Scientist: The target is a sulfurtransferase TusA family protein from Sulfolobaceae.

Target sequence: MSSEPLKTREPDDTLDVIGESCPVPEMMAGKKLRKMKAGQVLEVLTDHQPAVDVTLPSLCKNLGYPYAVFKDGDVYKFRILKVG

Starting nanobody: DVQLVESGGGLVQPGGSLRLSCAASGFISSNSVMGWFRQAPGKEREFIGAIVVRGNVPFYAISEKGRFTISRDNSKNTLYLQMNSLRPEDTAVYYCAKADNGGNITIDSFEYWGQGTLVTVSS

Backbone model:
């Protein structure tokens, strides 16, 4: 929907961790984010509900990075905006 | 207790430029996201872009094609939207909005809205 802030923005990088469980999604997302520049968007693809509900949000809150989550079938698209 | 007041709207010819301002009163935390939306007659509200106050980091809807620039002056607590190469389809009421404390960003995260400023693009 065009009213959703991060939905129509094309991600600058994608991390495919479908099939992985904690701590892999948040560890690899953190590693990717450290190499990215402020203003870039990382899309994390995961089917692991605890990563979507708990560990990726916690990573983002600790870093101060806004995020949004979109579901596409059985896969979540977790988008993270790198700040600073 | 945040109040947002947009200004700078008006009538402009196609191809022209216009800068909108959004003056914010009250406390704006560094994790706030401030953004611009617009609503044309008979259409749903459309996201234009936003800026994360911490780091002054803008992001935009893909549909903007680089014509619009968002900036923020921290010392004046004011958000700007610079619009270039305006077209008649950019005619809309433009709204400034603010989401508290970042995190998960959806349209519902934007709890504070201005009253809007009208932009009319017509020859």
């Amino acid at each position: 929907m065009s009213s959703e802030p991060l939905k129509t923005r094309e991600p600058d990088d994608t991390l495919d961790v479908i099939g992985e469980s904690c701590p892999v999604p948040e560890m690899m997302a953190g590693k990717k984010l450290r190499k990215m520049k402020a203003g870039q968007v990382l899309e994390v693809l995961t089917d692991h509900q605890p990563a979507v509900d708990v560990t990726l949000p916690s990573l983002c809150k600790n870093l101060g990075y806004p995020y949004a989550v979109f579901k596409d079938g059985d896969v979540y698209k977790f988008r993270i905006l790198k700040v600073g | 207790d945040v109040q947002l007041v947009e200004s700078g709207g008006g009538l402009v010819q196609p191809g022209g430029s216009l800068r909108l301002s959004c003056a914010a009163s009250g406390f704006i935390s560094s994790n706030s996201v401030m953004g611009w939306f617009r609503q044309a007659p008979g259409k749903e509200r459309e996201f234009i872009g936003a800026i994360v106050v911490r780091g002054n980091v803008p992001f935009y809807a893909i549909s903007e094609k680089g014509r619009f620039t968002i900036s923020r002056d921290n010392s004046k607590n004011t958000l700007y939207l610079q619009m270039n190469s305006l077209r008649p389809e950019d005619t809309a009421v433009y709204y400034c909005a603010k989401a508290d404390n970042g995190g998960n960003i959806t349209i519902d995260s934007f709890e504070y809205w201005g009253q809007g400023t009208l932009v009319t693009v017509s020859s």

All structures and binding outcomes here are computed rather than measured.

The first trial is V52->K in the binder's CDR2, where valine rests against target V83. How should it rank against the starting design, our baseline?

Colleague: Far below it in predicted binding, so the baseline stays. The variant has no reliable docked position. Lysine probably brings a charge into a nonpolar contact, where it is costly to shield from water.

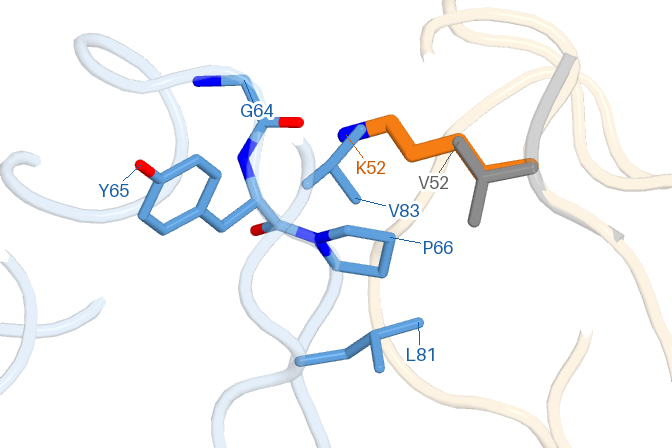
Binder swap V52->K, laid onto the earlier pose near target P66, L81 and V83, with the old side chain gray, the new one orange and target residues blue. The close-ups each come from a single predicted structure, whose polar contacts are dashed; the text counts only contacts that most of the models share.

Scientist: Binder V57, also in CDR2, touches target A38 and V83. Weaker or stronger with V57->Q?

Colleague: Neither: predicted binding is about the same, and valine stays. Glutamine keeps both contacts and adds target G39. The site may be exposed enough to accept a polar tip.

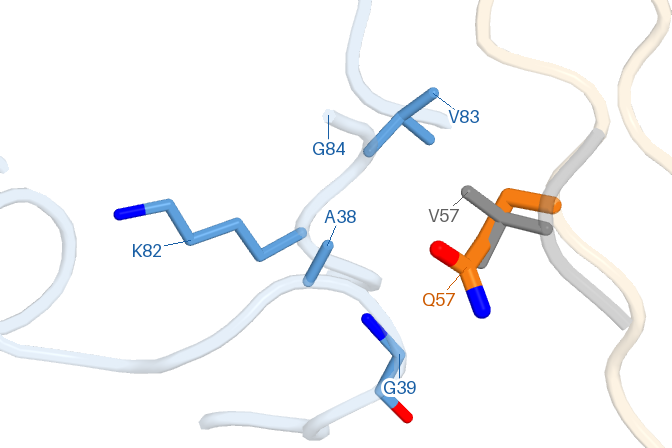
Binder swap V57->Q beside target A38, G39 and V83.

Scientist: Binder V52 touches target V83, binder G55 in CDR2 has no steady partner, and binder G103 in CDR3 shares a backbone hydrogen bond with target Y67. Does V52->L/G55->N/G103->E improve the fit?

Colleague: No, predicted binding worsens greatly, and no dependable complex emerges. All three residues grow, so crowding is plausible, but their effects cannot be separated.

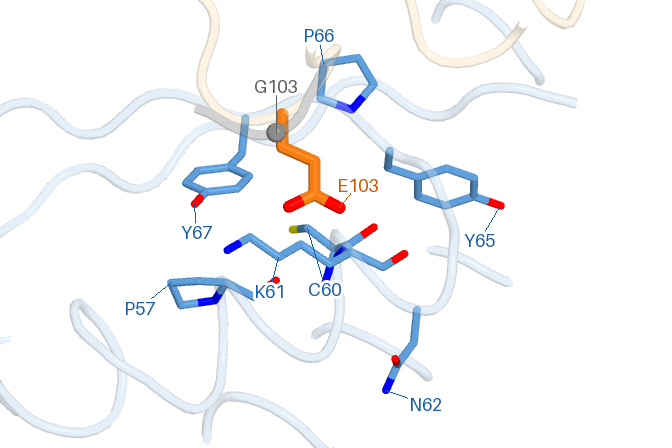
Binder swap G103->E, laid onto the earlier pose near target K61, P66 and Y67.

Scientist: V33->T/V57->T changes a CDR1 valine with no steady contact and the valine against target A38 and V83. Where does it rank?

Colleague: About level with the baseline in the predictions, so neither swap is kept. Binder T33 makes no steady contact, while T57 keeps target V83 and loses A38. Binder T57 and R54 both gain hydrogen bonds to the backbone of target G84, which may merely replace bonds to water.

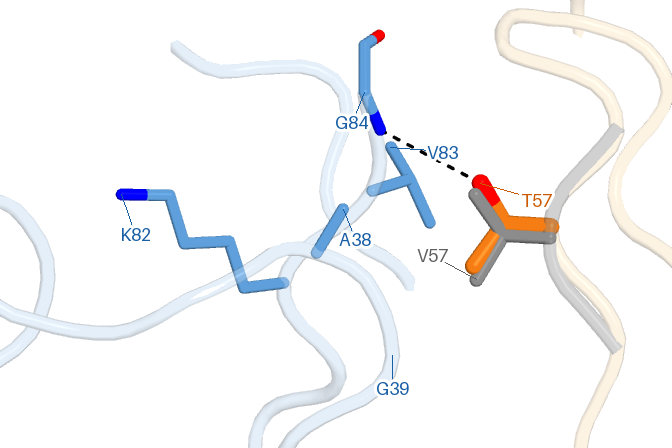
Binder swap V57->T beside target A38, V83 and G84.

Scientist: Binder N104 in CDR3 lies against target Y67. Is binding weaker or stronger with N104->D?

Colleague: Weaker, as modelled. Aspartate still touches target Y67, so the contacts don't explain the drop. Since the shape hardly changes, the negative charge is the likely cost.

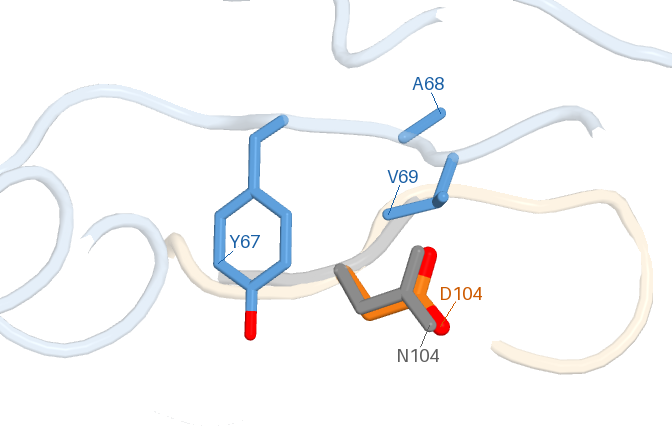
Binder swap N104->D beside target Y67, A68 and V69.

Scientist: Binder F59 in CDR2 covers target P5, L6 and L81. Binder I107 in CDR3 touches target E4 and hydrogen-bonds to it through its own backbone. Does F59->Q/I107->Y improve complementarity?

Colleague: No, computed binding is far worse, and the binder cannot be placed with confidence. Replacing an aromatic ring with an amide probably suits that hydrophobic patch poorly, though the tyrosine could contribute.

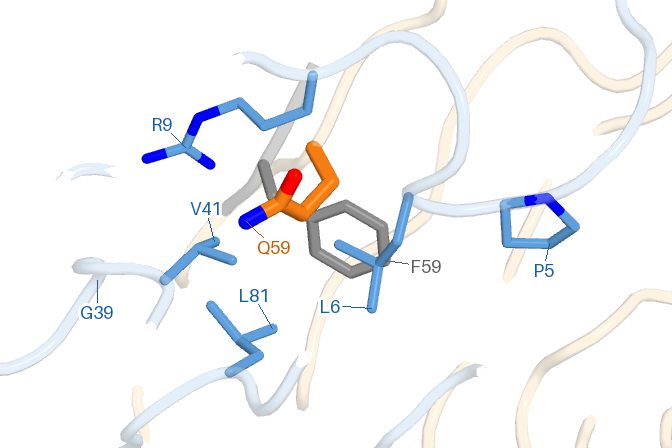
Binder swap F59->Q beside target P5, L6 and L81.

Scientist: Binder R54 in CDR2 hydrogen-bonds to the backbone of target L63 and G64, and touches target G64 and V83. Binder N104 and I107 meet target Y67 and E4, respectively. How does R54->Y/N104->P/I107->P rank?

Colleague: Far below the baseline in predicted binding, with no trustworthy pose. Proline restricts the backbone and lacks an amide hydrogen, so two might distort CDR3. Losing arginine's hydrogen bonds could also matter.

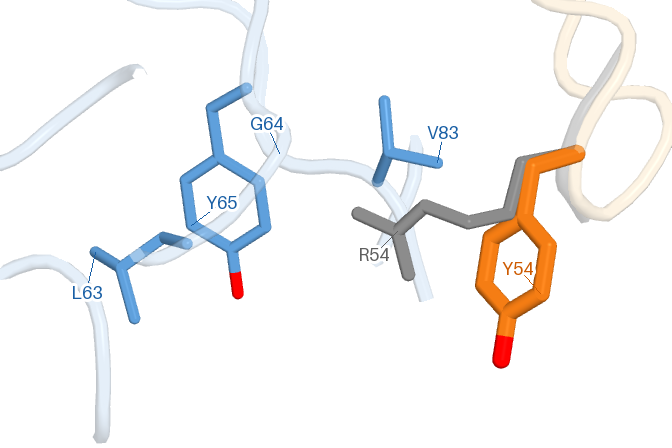
Binder swap R54->Y, laid onto the earlier pose near target L63, G64 and V83.

Scientist: G103->N alone changes the glycine whose backbone pairs with target Y67. Weaker or stronger?

Colleague: Predicted to be weaker. Asparagine touches target Y67, but the backbone hydrogen bond is gone. That suggests the pairing is worth more than the contact replacing it.

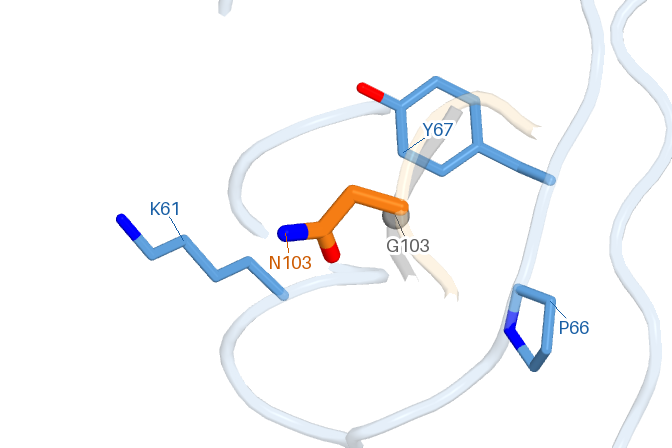
Binder swap G103->N beside target K61, P66 and Y67.

Scientist: Binder I28 in CDR1 and G55 have no steady partners, while V57 meets target A38 and V83. Does I28->T/G55->A/V57->L improve the fit?

Colleague: Yes, predicted binding improves, and this becomes the baseline. Binder L57 lies against target G39 and V83, binder A55 just grazes that valine, and binder T28 makes no steady contact. Extra nonpolar surface around target V83 may help, but no single swap can take the credit.

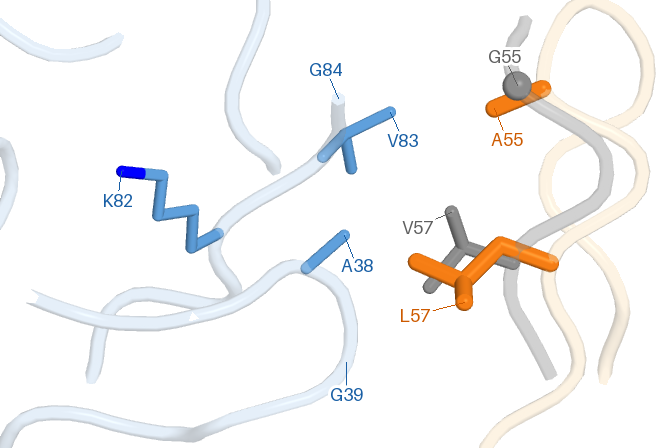
Binder swaps V57->L/G55->A beside target A38, G39 and V83.

Scientist: On that baseline, V52->G/G103->A/N104->L changes the valine against target V83 and two residues meeting target Y67. Where does it rank?

Colleague: Far below in the predictions, with its placement uncertain. Removing the valine side chain could leave a gap, and the CDR3 swaps might disturb the backbone pairing.

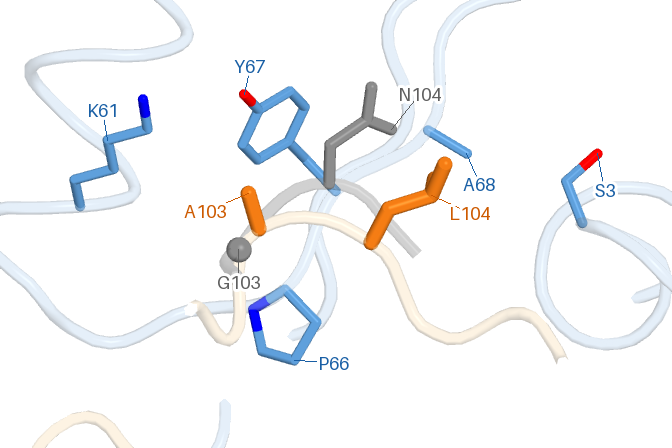
Binder swaps N104->L/G103->A beside target P66, Y67 and A68.

Scientist: In the baseline, binder F59 touches target L6 and L81. Weaker or stronger with F59->I?

Colleague: Much weaker, as computed. Isoleucine reaches only target L81, and the binder's framework residue F47 loses its backbone hydrogen bond with target S2. Being hydrophobic seems insufficient here: the ring's reach and flat shape probably matter.

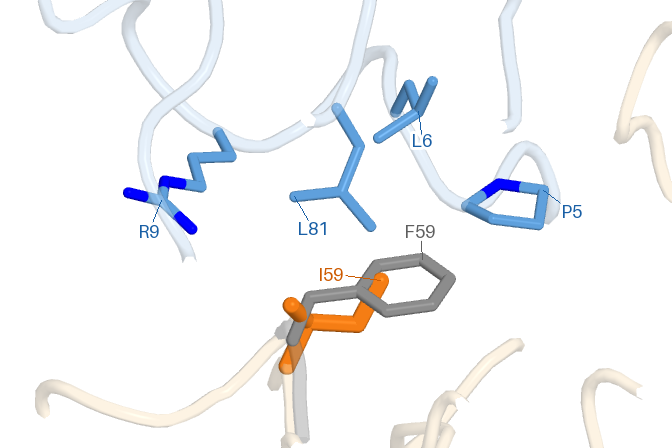
Binder swap F59->I beside target P5, L6 and L81.

Scientist: Binder G102 in CDR3 has no steady contact, and G103 pairs with the backbone of target Y67. Does G102->D/G103->L improve complementarity?

Colleague: No, predicted binding is essentially unchanged, and both glycines stay. Binder D102 brushes target P66, while binder L103 keeps the pairing and touches target K61 and G64. Binder A55 and F59 gain contact with target V83 and P5, respectively, and binder I62 gains a backbone bond with target T8. A large residue can evidently fit at 103, though the contacts don't explain the lack of gain.

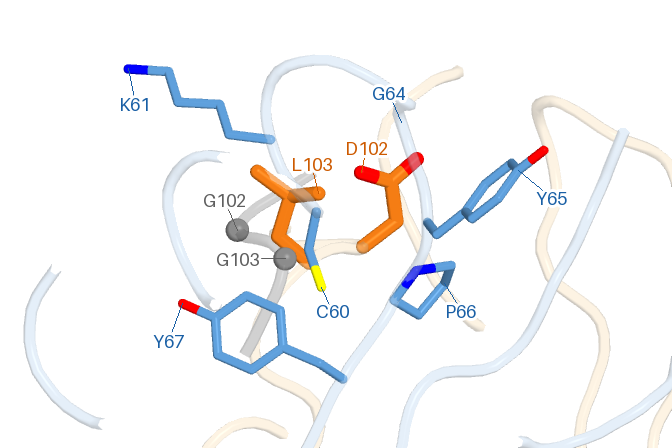
Binder swaps G103->L/G102->D beside target K61, G64, P66 and Y67.

Scientist: A55->L/I107->Q replaces the alanine grazing target V83 and the isoleucine that touches and bonds to target E4. How does it rank?

Colleague: Far below the baseline in modelled binding. Binder L55 settles against target V83, and binder I105 reaches target L6. Binder Q107 hydrogen-bonds to target S3 and still touches E4, but loses its backbone bond there. Binder R54 also loses its bond to target G64. Those losses may outweigh the gains, and either swap could be responsible.

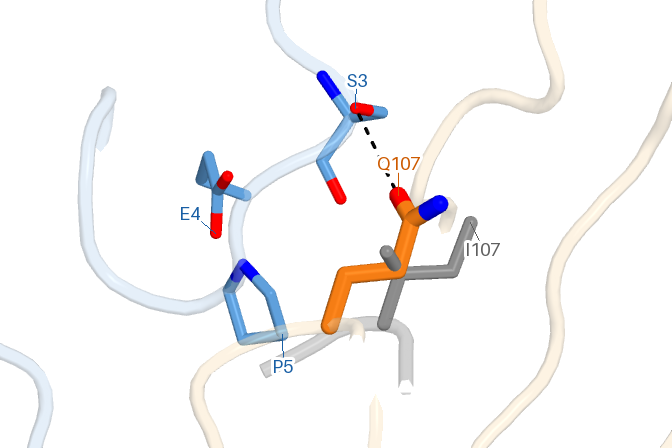
Binder swap I107->Q beside target S3, E4 and P5.

Scientist: Binder N101 in CDR3 has no steady target contact. Weaker or stronger with N101->R?

Colleague: Much weaker, by prediction. Arginine finds no steady partner either, and binder I62 gains a backbone bond with target T8, so the contacts leave this unexplained. An effect on loop shape is possible.

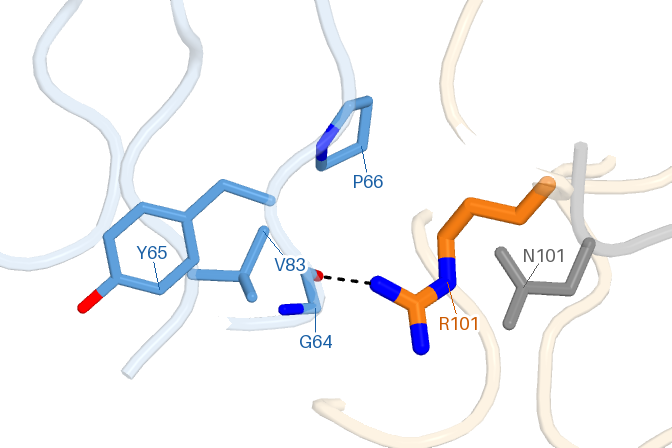
Binder swap N101->R with target G64, Y65, P66 and V83.

Scientist: Neither binder M34 in CDR1 nor G102 steadily touches the target. Does M34->E/G102->V improve the fit?

Colleague: Yes, predicted binding improves, and both swaps join the baseline. Binder V102 rests on target P66, although binder R54 loses its bond to target G64. Valine against a proline ring is a plausible nonpolar gain. Binder E34 makes no steady contact, but an indirect contribution cannot be excluded.

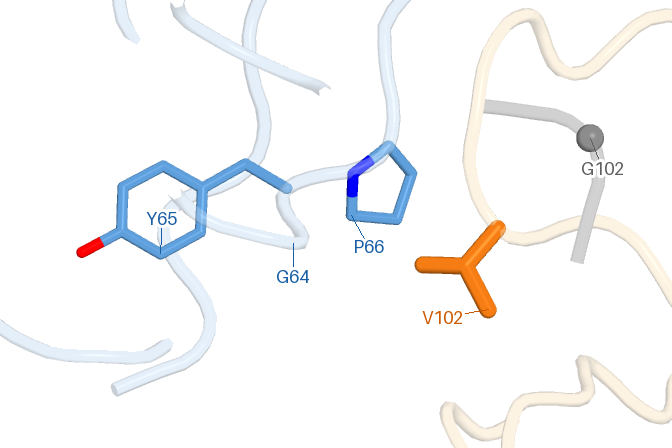
Binder swap G102->V near target G64, Y65 and P66, with the old binder laid onto the new pose.

Scientist: Binder F59 sits over target L6 and L81, and binder N104 lies against target Y67. Where does F59->M/N104->W rank?

Colleague: Far below the new baseline in predicted binding, and the complex cannot be modelled reliably. Flexible methionine may be a poor substitute for the flat ring, or bulky tryptophan may crowd the area around target Y67. The two effects cannot be told apart.

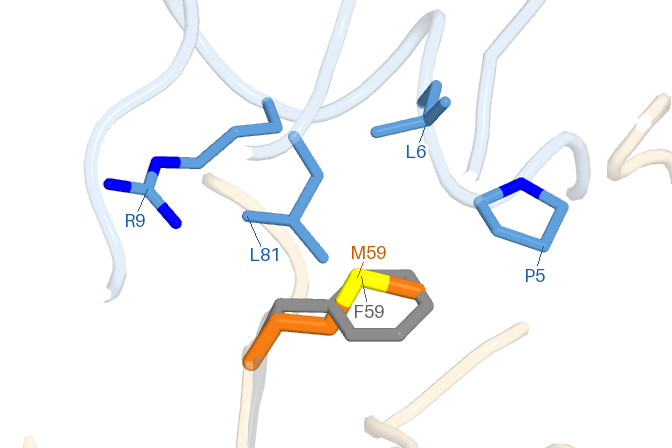
Binder swap F59->M beside target P5, L6, R9 and L81.

Scientist: In CDR3, binder N104 touches target Y67, binder I107 meets target S3 and E4, and binder F110 skims target P5. Weaker or stronger with N104->M/I107->Y/F110->I?

Colleague: Far weaker, as computed. Methionine keeps target Y67. Tyrosine keeps target S3 and the backbone bond to E4, but no longer lies against that glutamate, and binder I110 has no steady contact. A looser fit along the target's N-terminal segment may be the cause, though no swap is isolated.

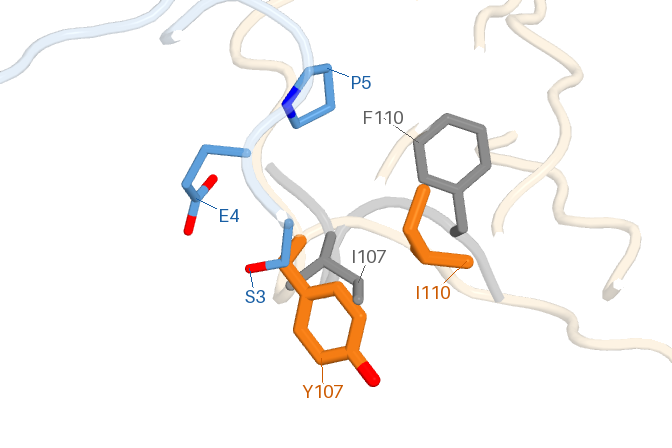
Binder swaps I107->Y/F110->I beside target S3, E4 and P5.

Scientist: Binder T106 in CDR3 lightly touches target E4 and P5. Does T106->N improve complementarity?

Colleague: Yes, predicted binding improves, and the swap is kept. Asparagine hydrogen-bonds to target E4 and the backbone of target V69, and rests against target A68. Binder F47 gains contact with target E4, and binder F110 with target P5. The amide, which can both donate and accept hydrogen bonds, probably bridges the target's N-terminal loop and strand as the shorter threonine cannot.

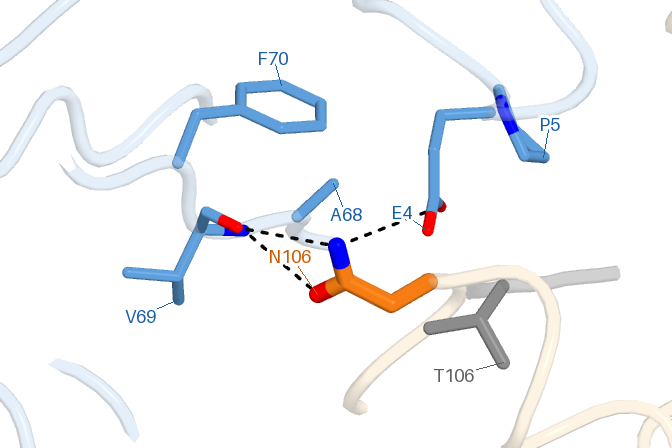
Binder swap T106->N beside target E4, A68 and V69.

Scientist: Which design is best overall?

Colleague: The one carrying I28->T/M34->E/G55->A/V57->L/G102->V/T106->N. Its interface is confidently modelled, and it is predicted to bind far better than the start.

Its sequence: DVQLVESGGGLVQPGGSLRLSCAASGFTSSNSVEGWFRQAPGKEREFIGAIVVRANLPFYAISEKGRFTISRDNSKNTLYLQMNSLRPEDTAVYYCAKADNVGNINIDSFEYWGQGTLVTVSS

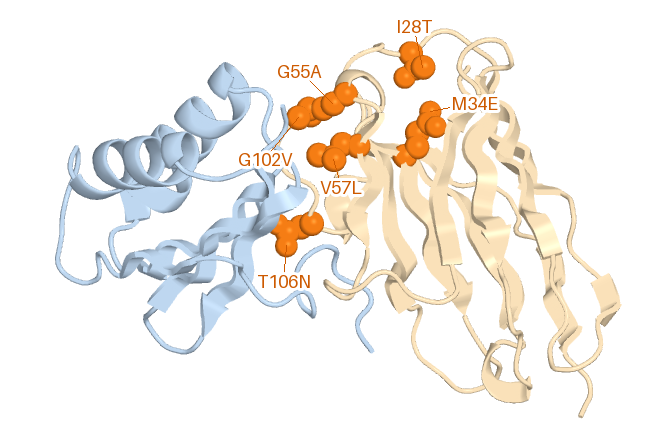
The whole final complex, with the target pale blue, the binder pale orange and side chains that differ from the start as orange spheres.

Scientist: What does this target want from a binder?

Colleague: The predictions favor a CDR3 that pairs its backbone with target Y67 through binder G103 and I105. Around that pairing, they favor asparagine at binder 106 to bridge target E4 and V69, and asparagine over aspartate at 104. Valine at binder 102 against target P66 and isoleucine at 107 along target S3 and E4 also look useful, though that evidence comes from combined swaps.

In CDR2, they favor phenylalanine at 59 over target L6 and L81, and valine at 52 against target P66 and V83. Binder 57 is more tolerant, with leucine in the best design. The framework contributes too, with binder F47 along target S2 to P5, and binder A61 and S63 by target T8 and R9.

They disfavor lysine at binder 52, a shorter branched side chain at 59, arginine at 101, and swaps that break the backbone pairing with target Y67.